# An antibody Fv against a bacterial xylose isomerase-like TIM barrel protein

## The starting interface

The design is an antibody Fv facing a bacterial protein that contains a xylose isomerase-like TIM barrel domain.

Target: MVPGLTLTLDYTHFTYQGLPDDAIEPLLAHASHFHARAACRGKLQAPLKQNTIDYRRVLRAMKGANYSGFVVLEYVWVDWMGCNEVDNLSETILLRDLLCSSARDA

Starting Fv: VH: QVQLVQSGAEVKKPGSSVKVSCKASGGTIKFYRIGWVRQAPGQGLEWVGSVIPILGYTNYARKFQGRVTITADKSSNIAYMELTSLRFEDTAVYYCARMYLPLIFDSPDYFRYAMDVWGQGTTVTVSS VL: QSALTQPPSASGSPGQSVTISCTGTYNDIGYGNYVSWYQQHAGKVPKLMIFEVSKRPSGVPDRFSGSKSGNTASLTVSGLQAEDEADYYCSSLDSDTFNYVFGGGTKLTVL

This is the structural model for those sequences.
């Protein structure tokens, strides 16, 4: 690891481009912050029902890598990014509940 | 300050192959996307493809699919673009460019999805 | 063949403003796409002028500005100076194919 280098990992930018979780997972070892939101191929920010990121797997991988950084729920409203299609508050609550449930099981 | 230095000019016959190198100094390519863009004489910029070295993920423009291979050696800080079955129309200057991944580095300049550092270009001439 | 349409030329007098358009489709300009603009002086490598539609890298004068509306991105160069004479290219990531695409380029002449 390069000293002084810190990453915030947001799977959604890779998921948007069609990369599967296992292709993204190696970046966890380099991250000090993690931004979570629901996404799928072609949608940078999607309703949780359409989400393809396996957050239970993500949290297990974090535990296995001894990840001690922050996890931030990052739903935004930005028209030019196409992030204008979900109810941000409702979706943040749903994702929070999923993450909390998944962390207890991990 | 990151710099990208490309291999020298090449003169090739139709049907042959060329492999252009792009070496980074002053920083690593490991956590970036390295894109390849070409420019035929008097023409505009054209996307060829890219690699994300840490992931081994490549993406190629449809026009070049099947003829181009883009690779990276993270340890030597070099990316490569190989184009096979060369045609007269492949005569161009080939640029490599560094692209930020959609990640946050400890840097005030975060150029998501943009080519912020360009190599000097490698002229490839295909002639009989 | 470019996926994005730019006027082939544009011109203005010193001190004036010029806007260069870059028109694409819903999948390359309209839907959540990051648009960048590059300046290329004759015989030189391209230089990033605008990223994320409207943001400027350090060292790029604030007289360069970008915007996007519908399927059209725009680069505005205000207070034109002789050194602004160059070719300008827009670029985006196509959200259907996930390939980068460039406009055909606009030659900006300062009169």
């Amino acid at each position: 690891m390069v000293p002084g280098l810190t990453l915030t990992l947001d799977y959604t930018h890779f998921t948007y481009q069609g990369l599967p979780d296992d292709a993204i997972e190696p970046l966890l070892a380099h991250a000090s912050h993690f931004h979570a939101r629901a996404a799928c191929r072609g949608k940078l920010q999607a309703p949780l029902k359409q989400n393809t990121i396996d957050y239970r797997r993500v949290l297990r991988a974090m535990k296995g890598a001894n990840y001690s950084g922050f996890v931030v729920l990052e739903y935004v409203w930005v028209d030019w990014m196409g992030c204008n299609e979900v109810d941000n508050l409702s979706e943040t609550i749903l994702l929070r509940d999923l993450l909390c449930s998944s962390a207890r099981d991990a | 300050q990151v710099q990208l230095v490309q291999s020298g000019a090449e003169v090739k016959k139709p049907g042959s192959s060329v492999k252009v190198s792009c070496k980074a100094s002053g920083g690593t390519i490991k956590f970036y996307r390295i894109g390849w863009v070409r420019q035929a004489p008097g023409q505009g910029l054209e996307w060829v493809g890219s690699v994300i070295p840490i992931l081994g993920y490549t993406n190629y423009a449809r026009k070049f699919q099947g003829r181009v291979t883009i690779t990276a050696d993270k340890s030597s800080n070099i990316a490569y673009m190989e184009l096979t079955s060369l045609r007269f129309e492949d005569t161009a200057v080939y640029y490599c460019a560094r692209m930020y991944l959609p990640l946050i580095f400890d840097s005030p300049d975060y150029f998501r999805y943009a080519m912020d550092v360009w190599g000097q270009g490698t002229t490839v001439t295909v002639s009989s | 063949q470019s996926a994005l349409t730019q006027p082939p030329s544009a011109s203005g007098s010193p001190g004036q403003s010029v806007t260069i358009s870059c028109t694409g489709t819903y999948n390359d300009i309209g839907y959540g796409n990051y648009v960048s603009w590059y300046q290329q002086h004759a015989g030189k490598v391209p230089k990033l002028m605008i990223f994320e539609v409207s943001k400027r890298p350090s060292g790029v004068p604030d007289r360069f500005s970008g915007s996007k509306s519908g399927n059209t991105a725009s680069l505005t160069v205000s207070g034109l100076q002789a050194e602004d004479e160059a070719d300008y290219y827009c670029s985006s990531l196509d959200s259907d194919t996930f390939n980068y695409v460039f406009g055909g380029g606009t030659k900006l002449t300062v009169l």

Numbering runs sequentially along each chain. Nothing here is measured: structures are computed, and each change is judged by how the modelled interface scores.

Heavy CDR-H3 lies along the target's Leu7–Leu9 strand, pairing backbones at Thr8, while CDR-H2 covers target Phe14, Leu19 and Leu27. The light chain gathers around target Trp80 and reaches Tyr16. Each variant is built on and compared with the reference, the best design so far.

## The central helix and light-chain flank

Heavy I52T/P102L with light Y31F is predicted to destabilize the complex. Heavy Ile52 grazes target Phe14, heavy Pro102 rests on target His13 and Phe14, and light Tyr31 hydrogen-bonds to the target's Gly42 backbone. The variant has no reliable pose, so lost proline rigidity and the missing hydroxyl are only possible causes.

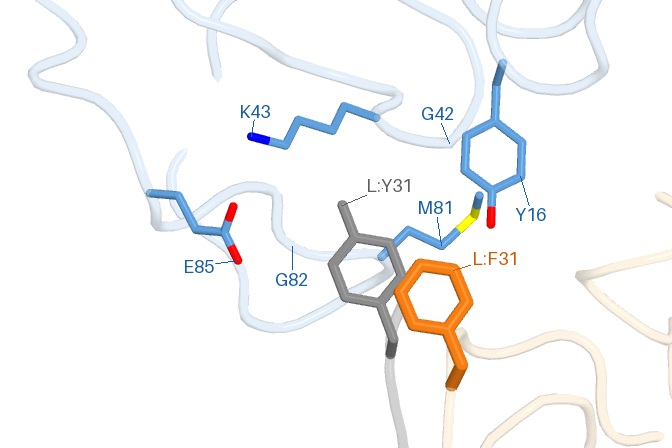
Light Y31F near target Tyr16, Gly42 and Gly82, with the old side chain gray, the new orange and target residues blue. The close-ups each come from a single predicted structure, whose polar contacts are dashed; the text counts only contacts that most of the models share.

Light Y34S/F98Y underperforms in silico. In the reference, light Tyr34 in CDR-L1 meets target Trp80, and light Phe98 in CDR-L3 meets target Tyr16, Gln17 and Arg41. Serine would give up aromatic packing, but the variant's placement is too uncertain to confirm this.

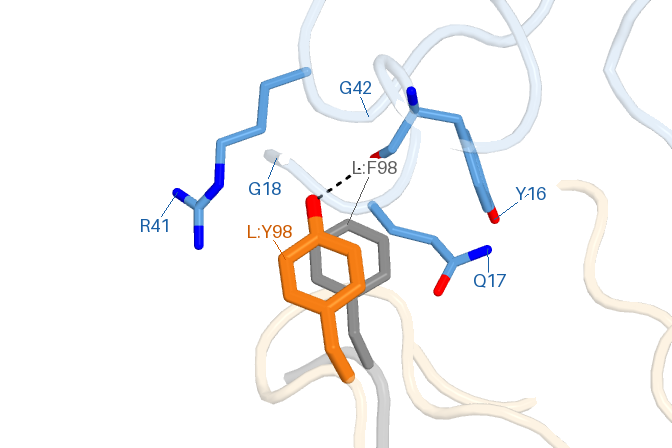
Light F98Y beside target Tyr16, Gln17 and Arg41.

For heavy Y57R/F105I with light G32E, predicted affinity is lower. The heavy substitutions remove rings from target Leu19 and Leu5/Leu7, respectively, while glutamate adds bulk and charge where light Gly32 bonds to the target's Trp80 backbone. No dependable structure emerges to separate these effects.

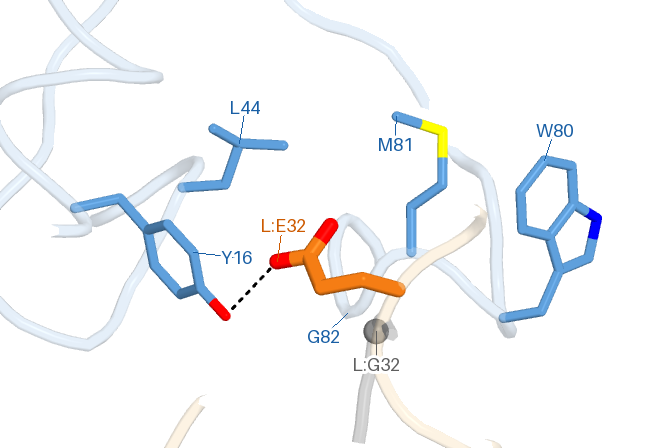
Light G32E near target Trp80, Met81 and Gly82.

## Around target Leu5 and Leu7

Heavy F105Y with light G32S scores about the same as the reference, which is retained. Heavy Tyr105 keeps target Leu7 but leaves Leu5, and light Ser32 trades the bond to target Trp80 for packing on Met81. Light Tyr31 gains bonds to target Met81, perhaps offsetting those lost from heavy Arg33 and Tyr113 to target Gln17 and His13.

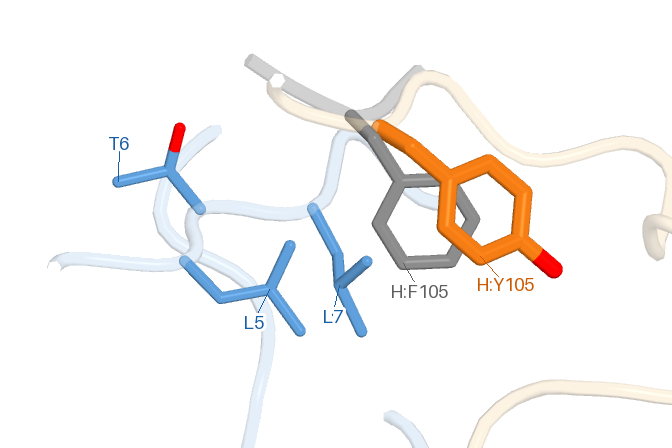
Heavy F105Y alongside target Leu5, Thr6 and Leu7.

Heavy F31L/F105Y with light D96N is predicted to stabilize the complex and becomes the reference. Heavy Leu31 in CDR-H1 keeps target Leu5 and His30 but releases Leu7, while heavy Tyr105 covers both leucines. Light Asn96, like aspartate, only brushes target Arg41. Heavy Asp106 now pairs backbones with target Thr6, and CDR-H2 reaches Pro26. A smaller residue at heavy 31 may let the loops settle, outweighing the loss of the heavy Arg33 and Tyr113 bonds, though no substitution is isolated.

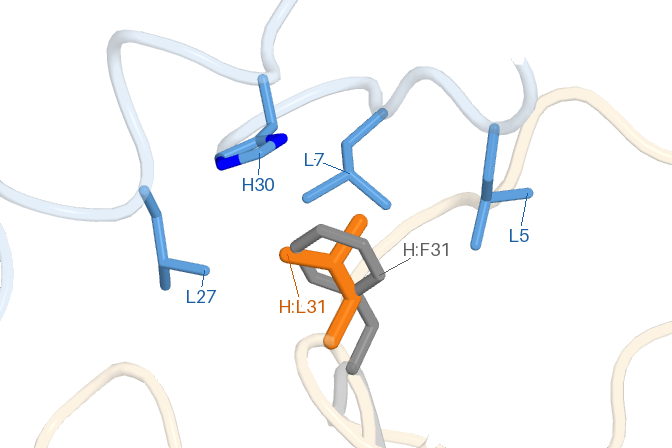
Heavy F31L among target Leu5, Leu7 and His30.

Heavy L103I/I104F with light F98V is inferior by the score and cannot be placed with confidence. The substitutions reshape heavy Leu103 against target Leu7 and Phe14, enlarge heavy Ile104 over target Thr8, and remove the light-chain ring from target Tyr16. Any of these could disturb the fit.

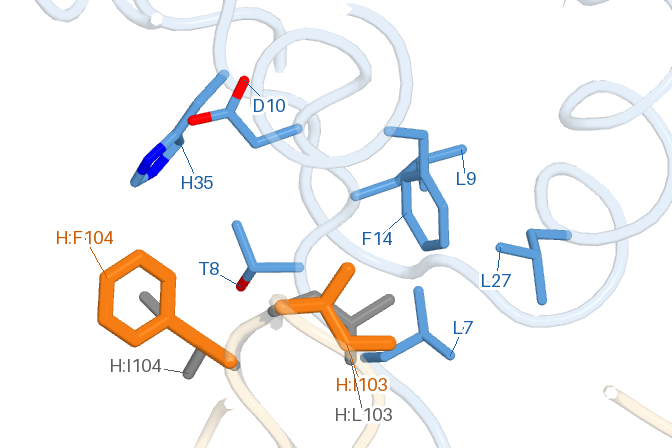
Heavy L103I/I104F near target Leu7, Thr8 and Phe14.

Predicted affinity is much lower for heavy L31V/Y105Q. Both original residues cover target Leu5. Valine has less reach and glutamine is polar, so this greasy patch may be left exposed, although the model finds no convincing arrangement.

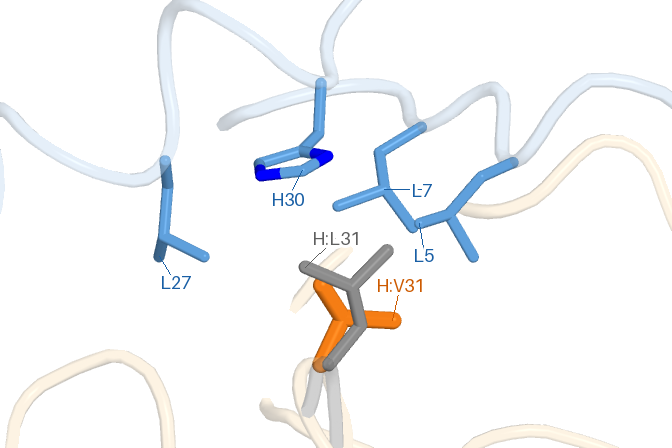
Heavy L31V facing target Leu5, Leu7 and His30.

Heavy K30N/Y105N with light N33L underperforms badly in silico, again without a trustworthy pose. Heavy Lys30 and light Asn33 only skim target His30 and Trp80, respectively. The likelier cause is replacing the heavy Tyr105 ring with a small amide, poorly suited to target Leu5 and Leu7.

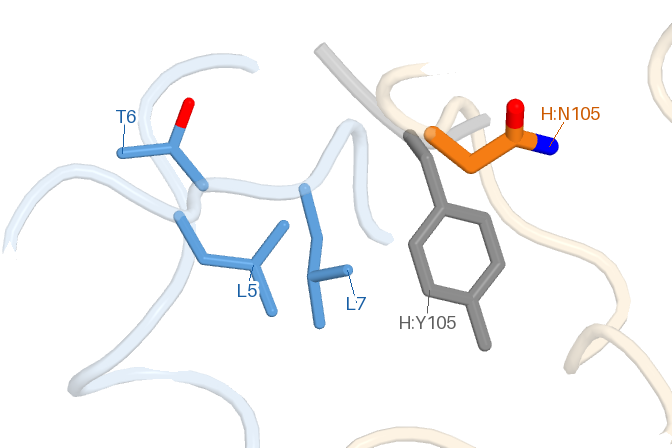
Heavy Y105N next to target Leu5 and Leu7.

Heavy L31F/L103F is predicted to destabilize the complex. Heavy Phe31 shifts from target Leu5 to Leu7, and heavy Phe103 keeps Leu7 but loses target Phe14, suggesting that the rings fit less well than leucines. The heavy Arg33 and Tyr113 hydrogen bonds return without rescuing the variant.

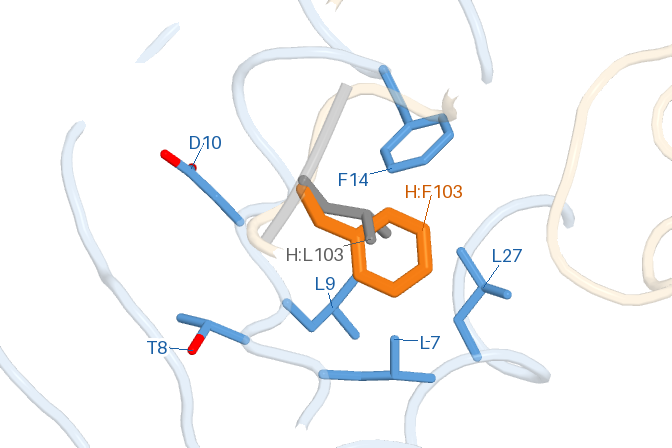
Heavy L103F near target Leu7, Leu9 and Phe14.

## The Thr8 strand and Trp80 loop

Heavy I104V with light Y34W outperforms the reference in silico and replaces it. Valine preserves the packing and backbone bond at target Thr8. The broader light Trp34 spans target Trp80 and Met81, and light Tyr31 gains a backbone bond to Met81. The new contacts point toward tryptophan, but the pair is not separated.

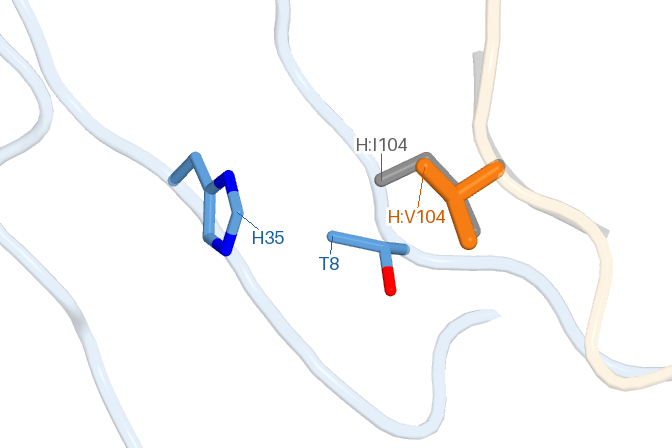
Heavy I104V beside target Thr8 and His35.

Heavy V104Y/D106S is superior by the score and is carried forward. Heavy Tyr104 holds target Thr8 and extends to His35. Heavy Ser106 keeps the backbone pairing with target Thr6 and also bonds to that backbone through its side chain, while heavy Pro102 gains a backbone bond to target His13. A longer ring and a small, neutral hydroxyl may seat CDR-H3 more closely.

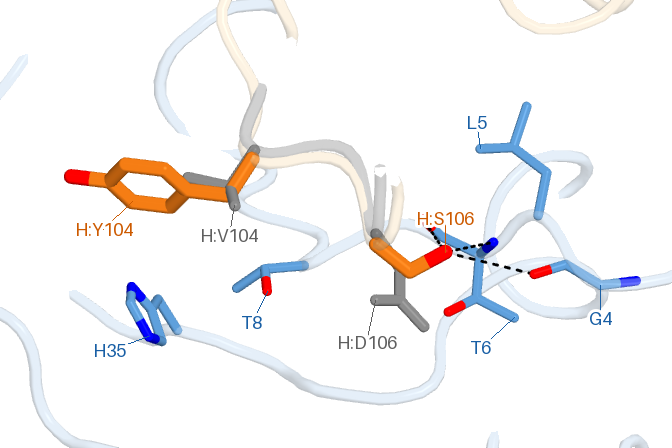
Heavy V104Y/D106S along target Thr6, Thr8 and His35.

Heavy S106P with light W34Y/F98G is predicted to destabilize the complex severely. Proline, lacking a backbone NH, loses the bonds to target Thr6 and rests on Leu5 instead. Light Tyr34 keeps target Trp80 but exchanges Met81 for His13, and light Gly98 abandons target Tyr16. All these losses plausibly contribute.

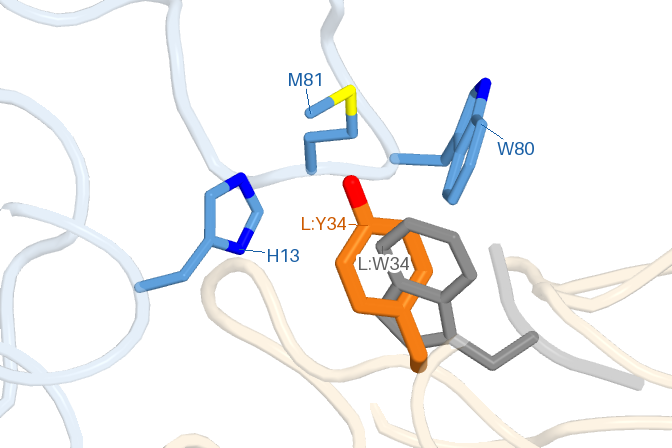
Light W34Y near target His13, Trp80 and Met81.

## CDR-H3 and its neighbors

With heavy Y104I/S106D/Y113F, predicted affinity is far lower. Backbone pairing with target Thr6 and Thr8 survives, but heavy Ile104 misses target His35. Heavy Phe113 lacks the hydroxyl with which tyrosine bonds to target Gln17 in this reference. Strand pairing alone appears insufficient.

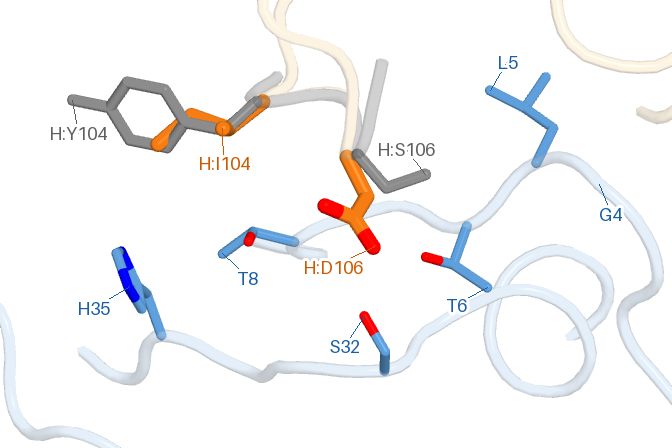
Heavy Y104I/S106D along target Thr6, Thr8 and His35.

Heavy L103I/Y105W is markedly inferior by the score. Heavy Ile103 keeps target Phe14 and moves from Asp10 to Leu7, while heavy Trp105 still covers target Leu5 and Leu7. Heavy Leu31 and Tyr32 lose target Leu5, perhaps displaced by the larger ring, but the contacts do not fully explain so large a drop.

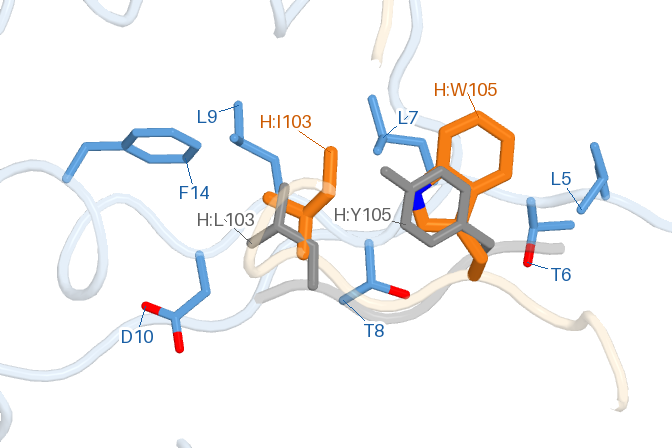
Heavy L103I/Y105W against target Leu5, Leu7 and Phe14.

Heavy Y104I/Y105F with light F98G strongly underperforms in silico. Heavy Ile104 loses target His35, heavy Phe105 loses target Leu5, and light Gly98 loses target Tyr16. CDR-H1 also leaves Leu5, suggesting that packing loosens on both sides of the interface.

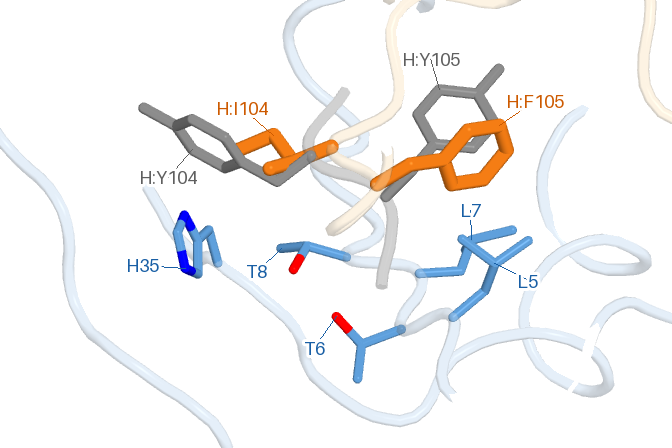
Heavy Y104I/Y105F beside target Leu5, Leu7, Thr8 and His35.

## The assembled interface

The best design carries heavy F31L/I104Y/F105Y/D106S and light Y34W/D96N. Its predicted affinity is far higher than that of the starting Fv, though the modelled interface is only moderately confident.

Final Fv: VH: QVQLVQSGAEVKKPGSSVKVSCKASGGTIKLYRIGWVRQAPGQGLEWVGSVIPILGYTNYARKFQGRVTITADKSSNIAYMELTSLRFEDTAVYYCARMYLPLYYSSPDYFRYAMDVWGQGTTVTVSS VL: QSALTQPPSASGSPGQSVTISCTGTYNDIGYGNWVSWYQQHAGKVPKLMIFEVSKRPSGVPDRFSGSKSGNTASLTVSGLQAEDEADYYCSSLDSNTFNYVFGGGTKLTVL

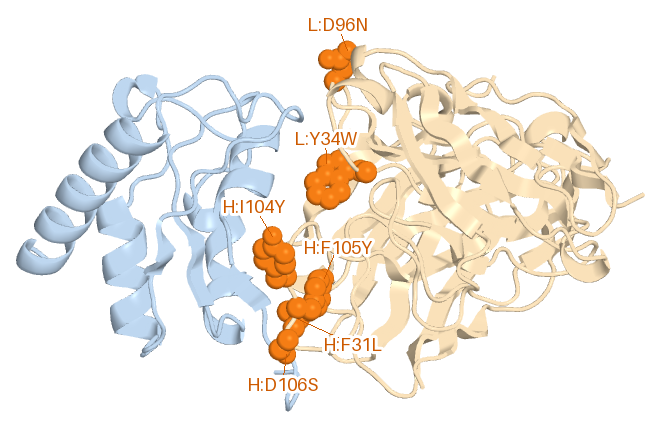
The final complex, with the target pale blue, the binder pale orange and side chains that differ from the start as orange spheres.

The predictions favor a CDR-H3 that pairs backbones with target Thr6 and Thr8 and surrounds that pairing with well-fitted side chains. In the heavy chain, this means leucine at 31 and tyrosine at 105 over target Leu5, leucine at 103 against Phe14, tyrosine at 104 reaching His35, serine at 106, and a hydroxyl at 113 for Gln17. Aliphatic CDR-H2 residues cover target Pro26 and Leu27. In the light chain, they favor tryptophan at 34 across target Trp80 and Met81, and phenylalanine at 98 against Tyr16.

They disfavor amides or tryptophan at heavy 105, isoleucine or phenylalanine at heavy 103, proline at heavy 106, and small residues at light 34 or 98. Because substitutions always come in groups, these preferences are inferences from combinations.